Student: What stands out at the binding site of this DUF2513 domain-containing protein from Bacillota?

Tutor: A phenylalanine on one of the target's strands, surrounded by a strand and two helices of our minibinder. Every structure and binding effect here is a computer prediction, not a measurement.

Student: The target's sequence is MKLNFDRVRFLLLDIEENIPLNHFKEFNSQESEDDVYTLKKLIEAGFINATVSNFMDGNTTIYVKELTYNGHEFLNNIRNPKAVEHTKNVLKEIGSASLQIMSQVASEFMMKQLGL

The starting binder is QIFDIREHGKELGTEILEKLKDSENEDAKKLKKLAKKILKAVDEGDEDDVFDLFIEAMDLIQEVAAEEEAEQ

Structure prediction before any mutation:
Amino acid sequence: MKLNFDRVRFLLLDIEENIPLNHFKEFNSQESEDDVYTLKKLIEAGFINATVSNFMDGNTTIYVKELTYNGHEFLNNIRNPKAVEHTKNVLKEIGSASLQIMSQVASEFMMKQLGL
Amino acid sequence: QIFDIREHGKELGTEILEKLKDSENEDAKKLKKLAKKILKAVDEGDEDDVFDLFIEAMDLIQEVAAEEEAEQ
Repeated sequence: MKLNFDRVRFLLLDIEENIPLNHFKEFNSQESEDDVYTLKKLIEAGFINATVSNFMDGNTTIYVKELTYNGHEFLNNIRNPKAVEHTKNVLKEIGSASLQIMSQVASEFMMKQLGL
Repeated sequence: QIFDIREHGKELGTEILEKLKDSENEDAKKLKKLAKKILKAVDEGDEDDVFDLFIEAMDLIQEVAAEEEAEQ
């Protein structure tokens, strides 16, 4: 399975906007394998605070609480539509779907836009 | 679906104690012990503990259910 940048951005926005303090949102592989895969990668990258349960029937459930500090930083760098367009073009040019490259490219673009 | 940690933990803990009140097997004893810990964490306002214990209880429920199916 491959990461999709638009789906990464959508899930981060959904978590930020819709999960109140002291709540969690449940995701499961029966509803979306792509979203569960994406969320697993976001956990590995340290962008979300969540717990994974793998059940013996092959179902995976993820309990998502919040964005981490680094998750907020990453999302802020990909809110700007020009940062989104630039990052997608770079990923396409080099044939990458890496969260590390997404984060670095978006951060560098936004620093340039701000004159830093 | 989005869930309040304390309310959802309280619902699970209460349901476990009610449904397993007459069961004395080892798995039921483990689940009832977890349920009591969940309800204590709810009363103390320790929401991170409620979250962790809730997931531990859900994992144990699924493990027990899978074992019973495999034996049939």

The first candidate is Phe3Met/Met58Arg. On the binder's strand, Phe3 pairs its backbone with that phenylalanine, the target's Phe24, and rests against it. Met58, in helix 3, grazes target Phe55 and Tyr63.

Tutor: It ranks worse than the start. Met3 keeps the pairing and Arg58 forms a salt bridge with target Glu26, but binder His8 leaves Phe24. A flexible methionine may enclose that ring less well.

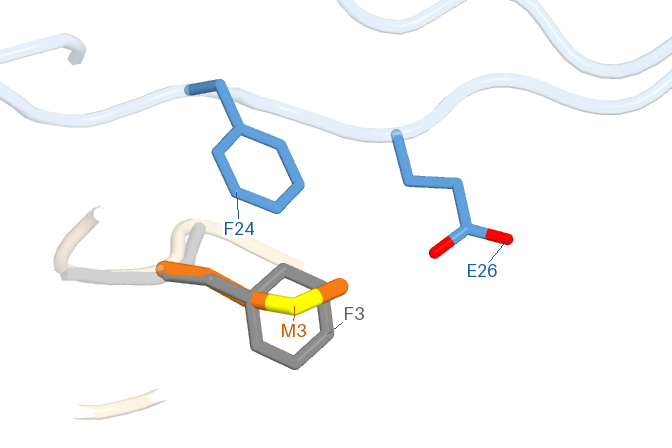
Phe3Met near target Phe24 and Glu26, with the old side chain gray, the new one orange and target residues blue. Only one of the repeated predictions is pictured each time, with dashes for its possible hydrogen bonds; the description keeps to bonds found in a majority of the models.

Student: What about Phe54Trp/Asp59Ser in helix 3? Phe54 touches target Phe24, and Asp59 hydrogen-bonds to target Ser53.

Tutor: Predicted binding is weaker. Trp54 also reaches target Tyr63, but the short Ser59 loses the hydrogen bond, which may outweigh that gain.

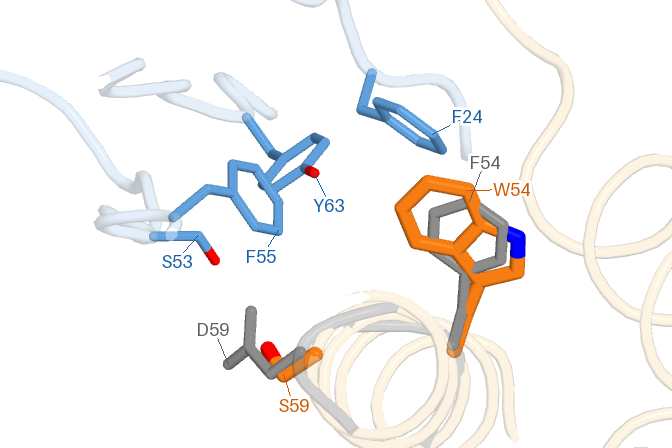
Phe54Trp/Asp59Ser with target Phe24, Ser53, Phe55 and Tyr63.

Student: And Glu47Lys/Phe51Leu/Ile55Tyr, in the same helix? Glu47 meets target Asn22, Phe51 lies against target Phe24, Tyr63 and Lys65, and Ile55 against target Thr51 and Tyr63.

Tutor: The modelled interface deteriorates sharply, with no reliable binding arrangement. Shrinking one central side chain while enlarging its neighbor may spoil the fit.

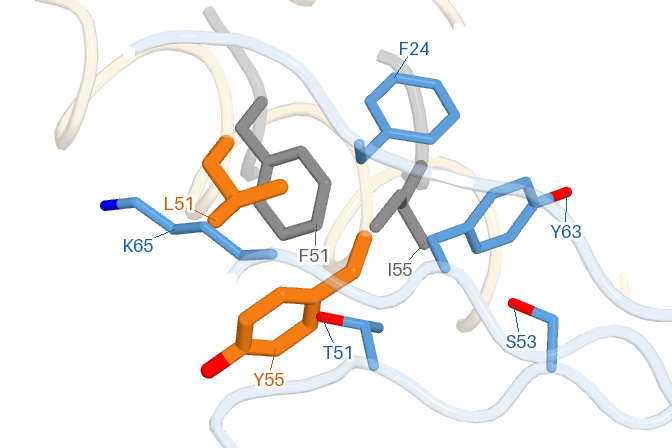
Phe51Leu and Ile55Tyr with target Phe24, Thr51, Tyr63 and Lys65.

Student: How does Ile2Val/Glu47Asn fare? Ile2, on the strand, touches target Asn18, His23 and Lys25, while Glu47 leans on target Asn22.

Tutor: It ranks better and becomes the working design. Val2 gives up Asn18, while Asn47 adds a hydrogen bond to Asn22. That pairing of amides may explain the gain, though valine also suits strands.

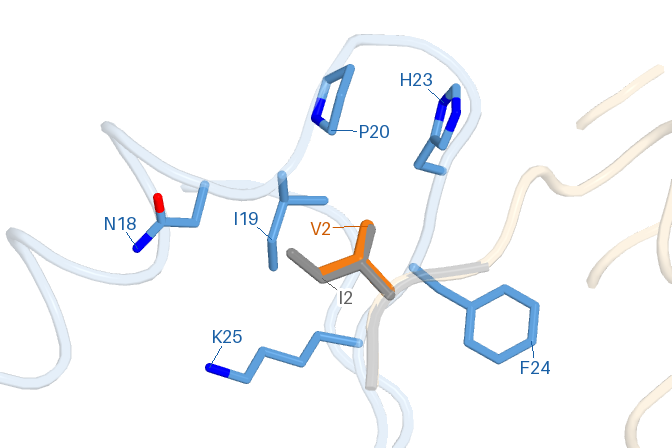
Ile2Val beside target Asn18, His23 and Lys25.

Student: Next is Asn47Leu/Gln62Lys. Asn47 makes that hydrogen bond, and Gln62, farther along helix 3, rests on target Phe55.

Tutor: Predicted binding is essentially unchanged, so the working design stays. Leu47 still touches Asn22, and Lys62 still touches Phe55. The hydrogen bond seems dispensable, unless the lysine compensates.

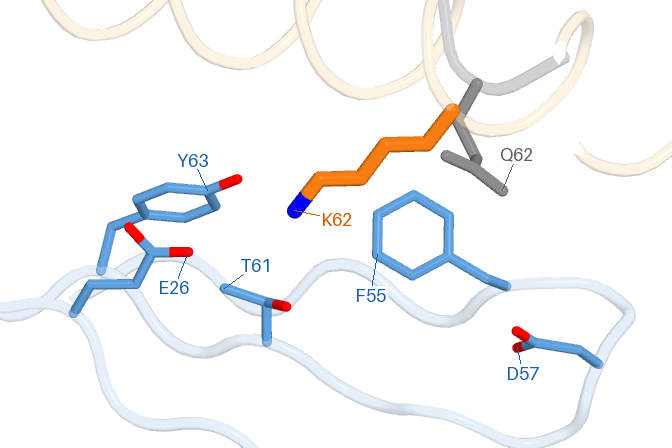
Gln62Lys near target Phe55, Asp57 and Tyr63.

Student: And Phe3Met/Gln62Ala? In the working design, Phe3 touches target Glu26 as well as Phe24, and Gln62 meets target Phe55.

Tutor: This is expected to reduce affinity greatly. The same partners remain, so the contacts don't explain it, though alanine offers little surface.

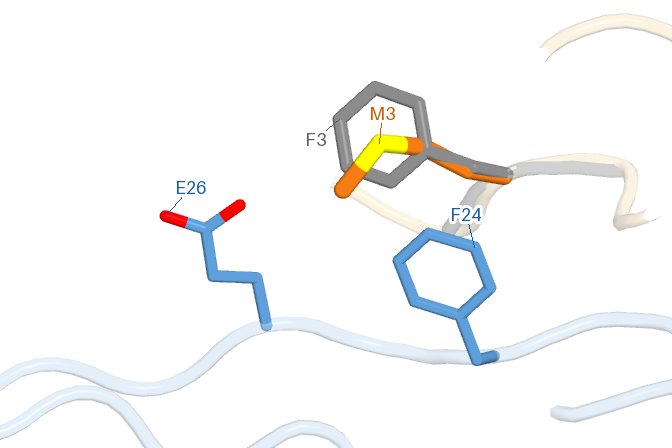
Phe3Met with target Phe24 and Glu26.

Student: What about Val2Leu/Phe3Ser/Gln62Arg? Val2 sits against target His23 and Lys25, Phe3 against target Phe24 and Glu26, and Gln62 against target Phe55.

Tutor: It ranks far worse. Leu2 trades Lys25 for target Ile19 and Pro20, and Arg62 hydrogen-bonds to target Tyr63. Ser3 loses Glu26 and binder His8 leaves Phe24, so poorer cover around that ring is a plausible cause.

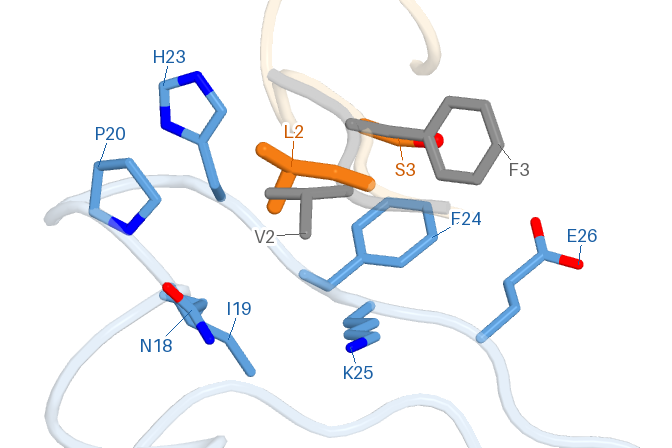
Val2Leu and Phe3Ser with target Pro20, His23, Phe24, Lys25 and Glu26.

Student: Then Phe54His/Ile55Met/Gln62Met? The old residues touch, respectively, the target's Phe24, its Thr51 and Tyr63, and its Phe55.

Tutor: Predicted binding is much weaker. The methionines keep those partners, but the smaller, more polar His54 hardly reaches Phe24, and binder Ile5 shifts from that ring to target Lys65. Uncovering Phe24 probably costs hydrophobic burial.

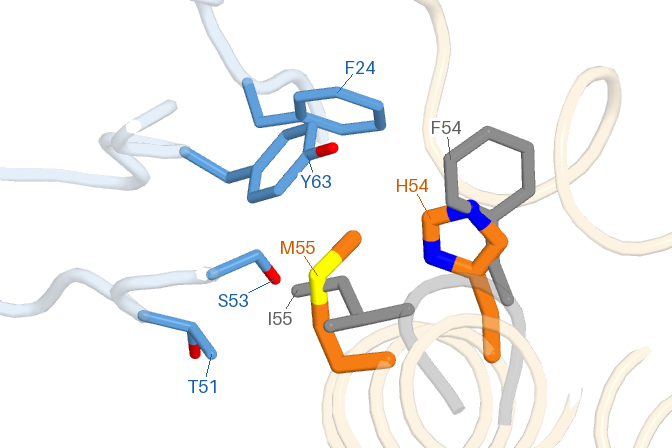
Ile55Met and Phe54His with target Phe24, Thr51 and Tyr63.

Student: Consider Ile5Phe/Phe51Leu/Ala66Leu. Ile5, in helix 1, bonds to target Asn22 backbone to backbone and touches target His23 and Phe24. Phe51 spans target Phe24, Thr51, Tyr63 and Lys65, and Ala66 grazes target Met56.

Tutor: These are predicted to impair binding severely. Phe5 keeps its partners and Leu66 spreads over target Phe55, Met56 and Asp57, but Leu51 loses Thr51 and Tyr63. Extra contact at the edge apparently cannot offset a looser center.

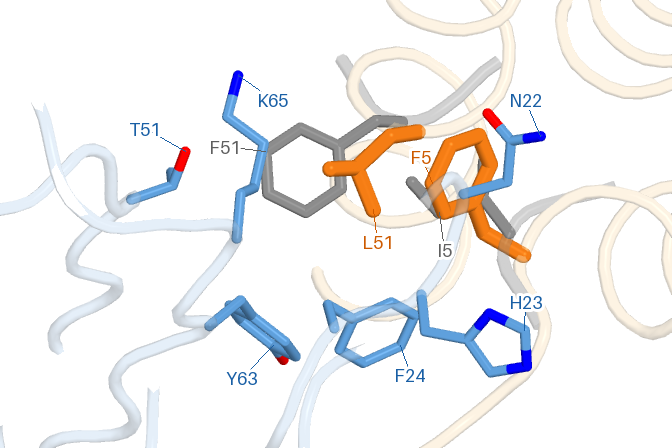
Ile5Phe and Phe51Leu with target Asn22, Phe24, Thr51 and Tyr63.

Student: And Gln1Trp/Ile55Met/Asp59Met? The terminal Gln1 pairs its backbone with target Glu26, Ile55 touches target Thr51 and Tyr63, and Asp59 bonds to target Ser53.

Tutor: The candidate ranks much worse. Trp1 and Met55 keep their partners, but Met59 finds no lasting one, and binder His8 and Phe54 leave target Phe24. Losing the Ser53 bond may help unseat the helix.

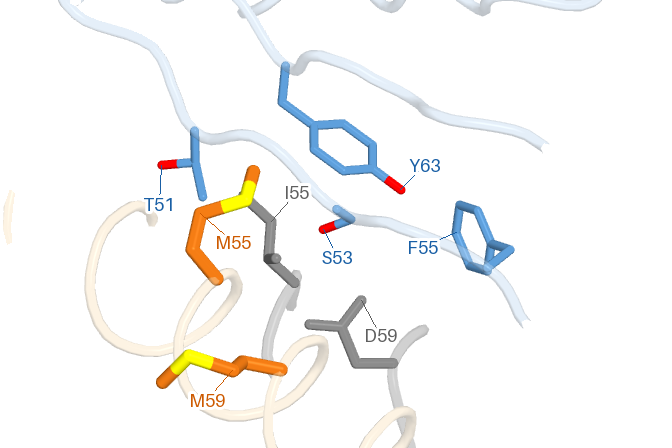
Ile55Met and Asp59Met near target Thr51, Ser53 and Tyr63.

Student: How about Val2Asp/Phe3Leu/Phe51Met? Val2 meets target His23 and Lys25, while Phe3 and Phe51 both lean on target Phe24.

Tutor: Expected affinity is greatly reduced, and no dependable placement emerges. Removing both rings may weaken the hydrophobic center, and aspartate is generally poor in strands.

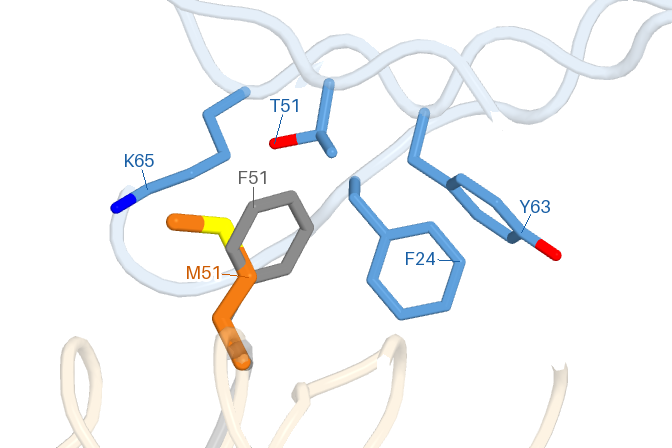
Phe51Met laid onto the earlier design's pose, with target Phe24, Thr51, Tyr63 and Lys65.

Student: What of Asp4Asn/Phe54Tyr/Ala66His? Asp4, on the strand, touches target His23, Phe54 touches target Phe24, and Ala66 only brushes target Met56.

Tutor: The modelled interface improves, making this the working design. Asn4 and Tyr54 keep their partners, His66 settles against Met56, and binder Gln62 gains a hydrogen bond to Met56's backbone. A firmer hold on that loop may help, but no single substitution can take the credit.

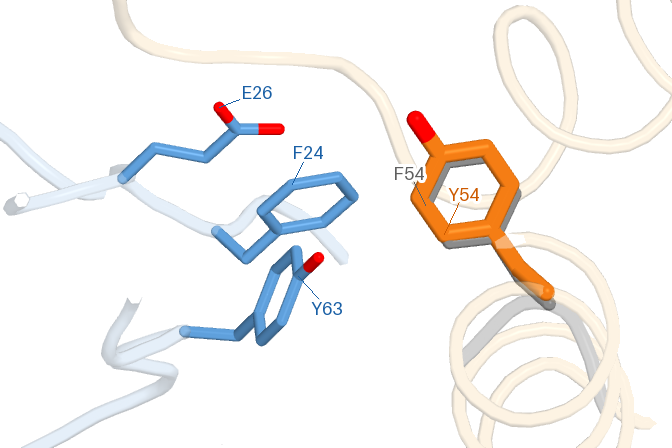
Phe54Tyr with target Phe24, Glu26 and Tyr63.

Student: Next, Gln1Ser/Phe51Tyr/Gln62Asp. Gln1 pairs with target Glu26, Phe51 lies among target Phe24, Thr51, Tyr63 and Lys65, and Gln62 holds target Phe55 and Met56.

Tutor: Predicted binding is stronger, and all three enter the working design. Ser1 and Asp62 preserve the old contacts. Tyr51 keeps the ring's contacts and adds hydrogen bonds to Thr51's side chain and the backbones of Thr51 and Tyr63. Its hydroxyl probably satisfies polar groups that phenylalanine cannot.

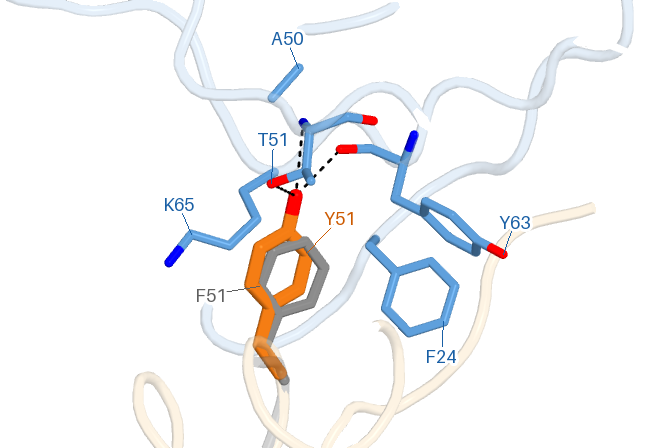
Phe51Tyr with target Phe24, Thr51, Tyr63 and Lys65.

Student: And Asn47Thr/Asp48Lys/Asp62Phe? Asn47 bonds to target Asn22, Asp48 forms a salt bridge with target Lys65, and Asp62 bonds to target Met56's backbone.

Tutor: It ranks far worse, with no trustworthy docked position. Lys48 would face a like charge, and Phe62's side chain cannot make the hydrogen bond; either could contribute.

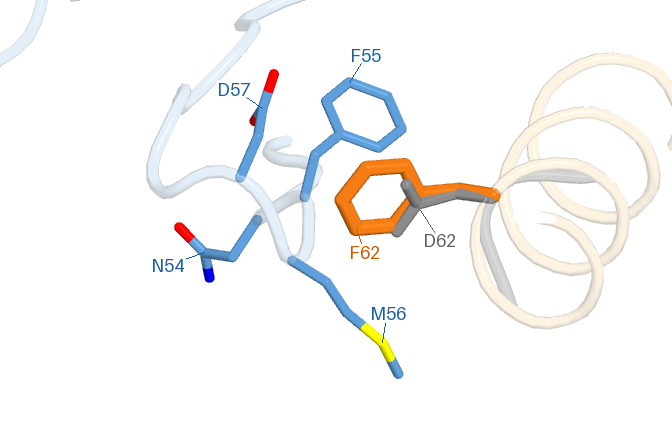
Asp62Phe laid onto the earlier design's pose, near target Phe55, Met56 and Asp57.

Student: What about Asn4Ser/Ile55Asp/Asp59Tyr? Asn4 touches target His23, Ile55 touches target Thr51 and Tyr63, and Asp59 bonds to target Ser53.

Tutor: The modelled interface deteriorates greatly. Ser4 keeps His23 and Asp55 takes over the Ser53 bond, while Tyr59 merely skims target Asn54. Burying a charge where isoleucine sat is probably costly.

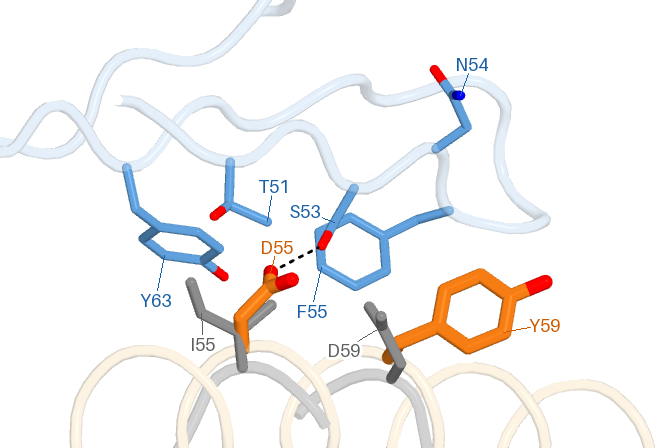
Ile55Asp and Asp59Tyr with target Thr51, Ser53, Asn54 and Tyr63.

Student: Then Tyr51Arg/Glu63Asn? Tyr51 lies against target Phe24 and bonds to target Thr51 and Tyr63, while binder Glu63, in helix 3, has no lasting partner.

Tutor: This is predicted to impair binding heavily, leaving the arrangement unresolved. Arginine is the likelier cause, since it replaces a central ring with a positive charge near target Lys65.

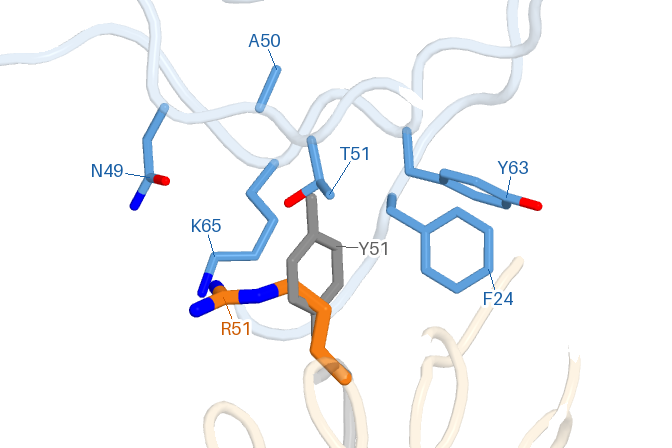
Tyr51Arg laid onto the earlier design's pose, with target Phe24, Thr51, Tyr63 and Lys65.

Student: And Phe3Met/Asn4Glu/Tyr51Phe? Phe3 touches target Phe24 and Glu26, Asn4 touches target His23, and Tyr51 bonds to target Thr51 and Tyr63.

Tutor: Predicted binding is weaker. The side chains keep their neighbors, but Phe51 lacks the hydrogen bonds and binder Ser1 unpairs from Glu26. That fits a useful hydroxyl, although Met3 also appears in other weaker candidates.

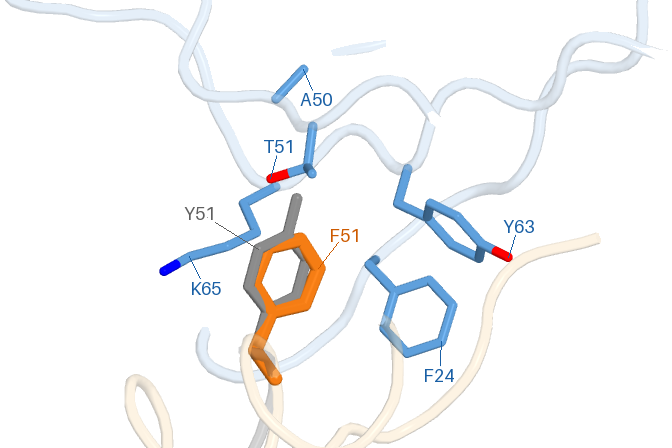
Tyr51Phe with target Phe24, Thr51, Tyr63 and Lys65.

Student: Which design is best overall?

Tutor: The working design, carrying Gln1Ser/Ile2Val/Asp4Asn/Glu47Asn/Phe51Tyr/Phe54Tyr/Gln62Asp/Ala66His. It ranks far better than the start, with a confidently predicted interface.

Its sequence is SVFNIREHGKELGTEILEKLKDSENEDAKKLKKLAKKILKAVDEGDNDDVYDLYIEAMDLIDEVAHEEEAEQ

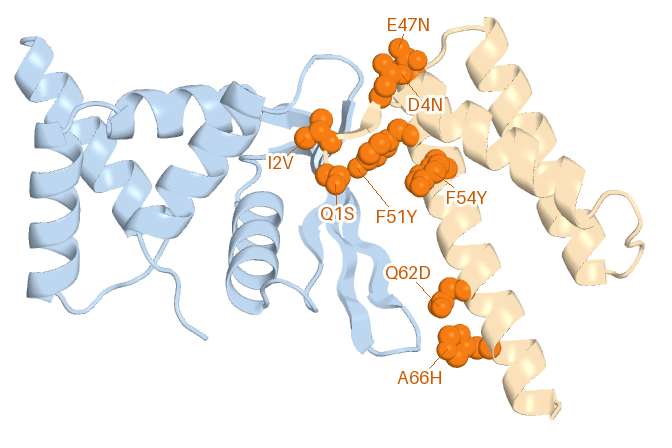
The whole final complex, with the target pale blue, the binder pale orange and side chains that differ from the start as orange spheres.

Student: So what does this target want from a binder?

Tutor: The predictions favor backbone pairing along target Asn22, Phe24 and Glu26, with Phe24 enclosed by binder Phe3, Ile5 and tyrosines at 51 and 54. At 51, the hydroxyl also reaches target Thr51 and Tyr63. Along helix 3, they favor a branched hydrophobic residue at 55, aspartates at 48 and 59 for target Lys65 and Ser53, and a hydrogen-bonding residue at 62 with histidine at 66 for the target's Met56 loop. Binder position 47 seems more tolerant.

Since substitutions come in groups, individual effects remain inferences. Still, the predictions argue against removing the rings at binder positions 3 and 51, putting charge at 51 or 55, reversing the charge at 48, or giving up Asp59.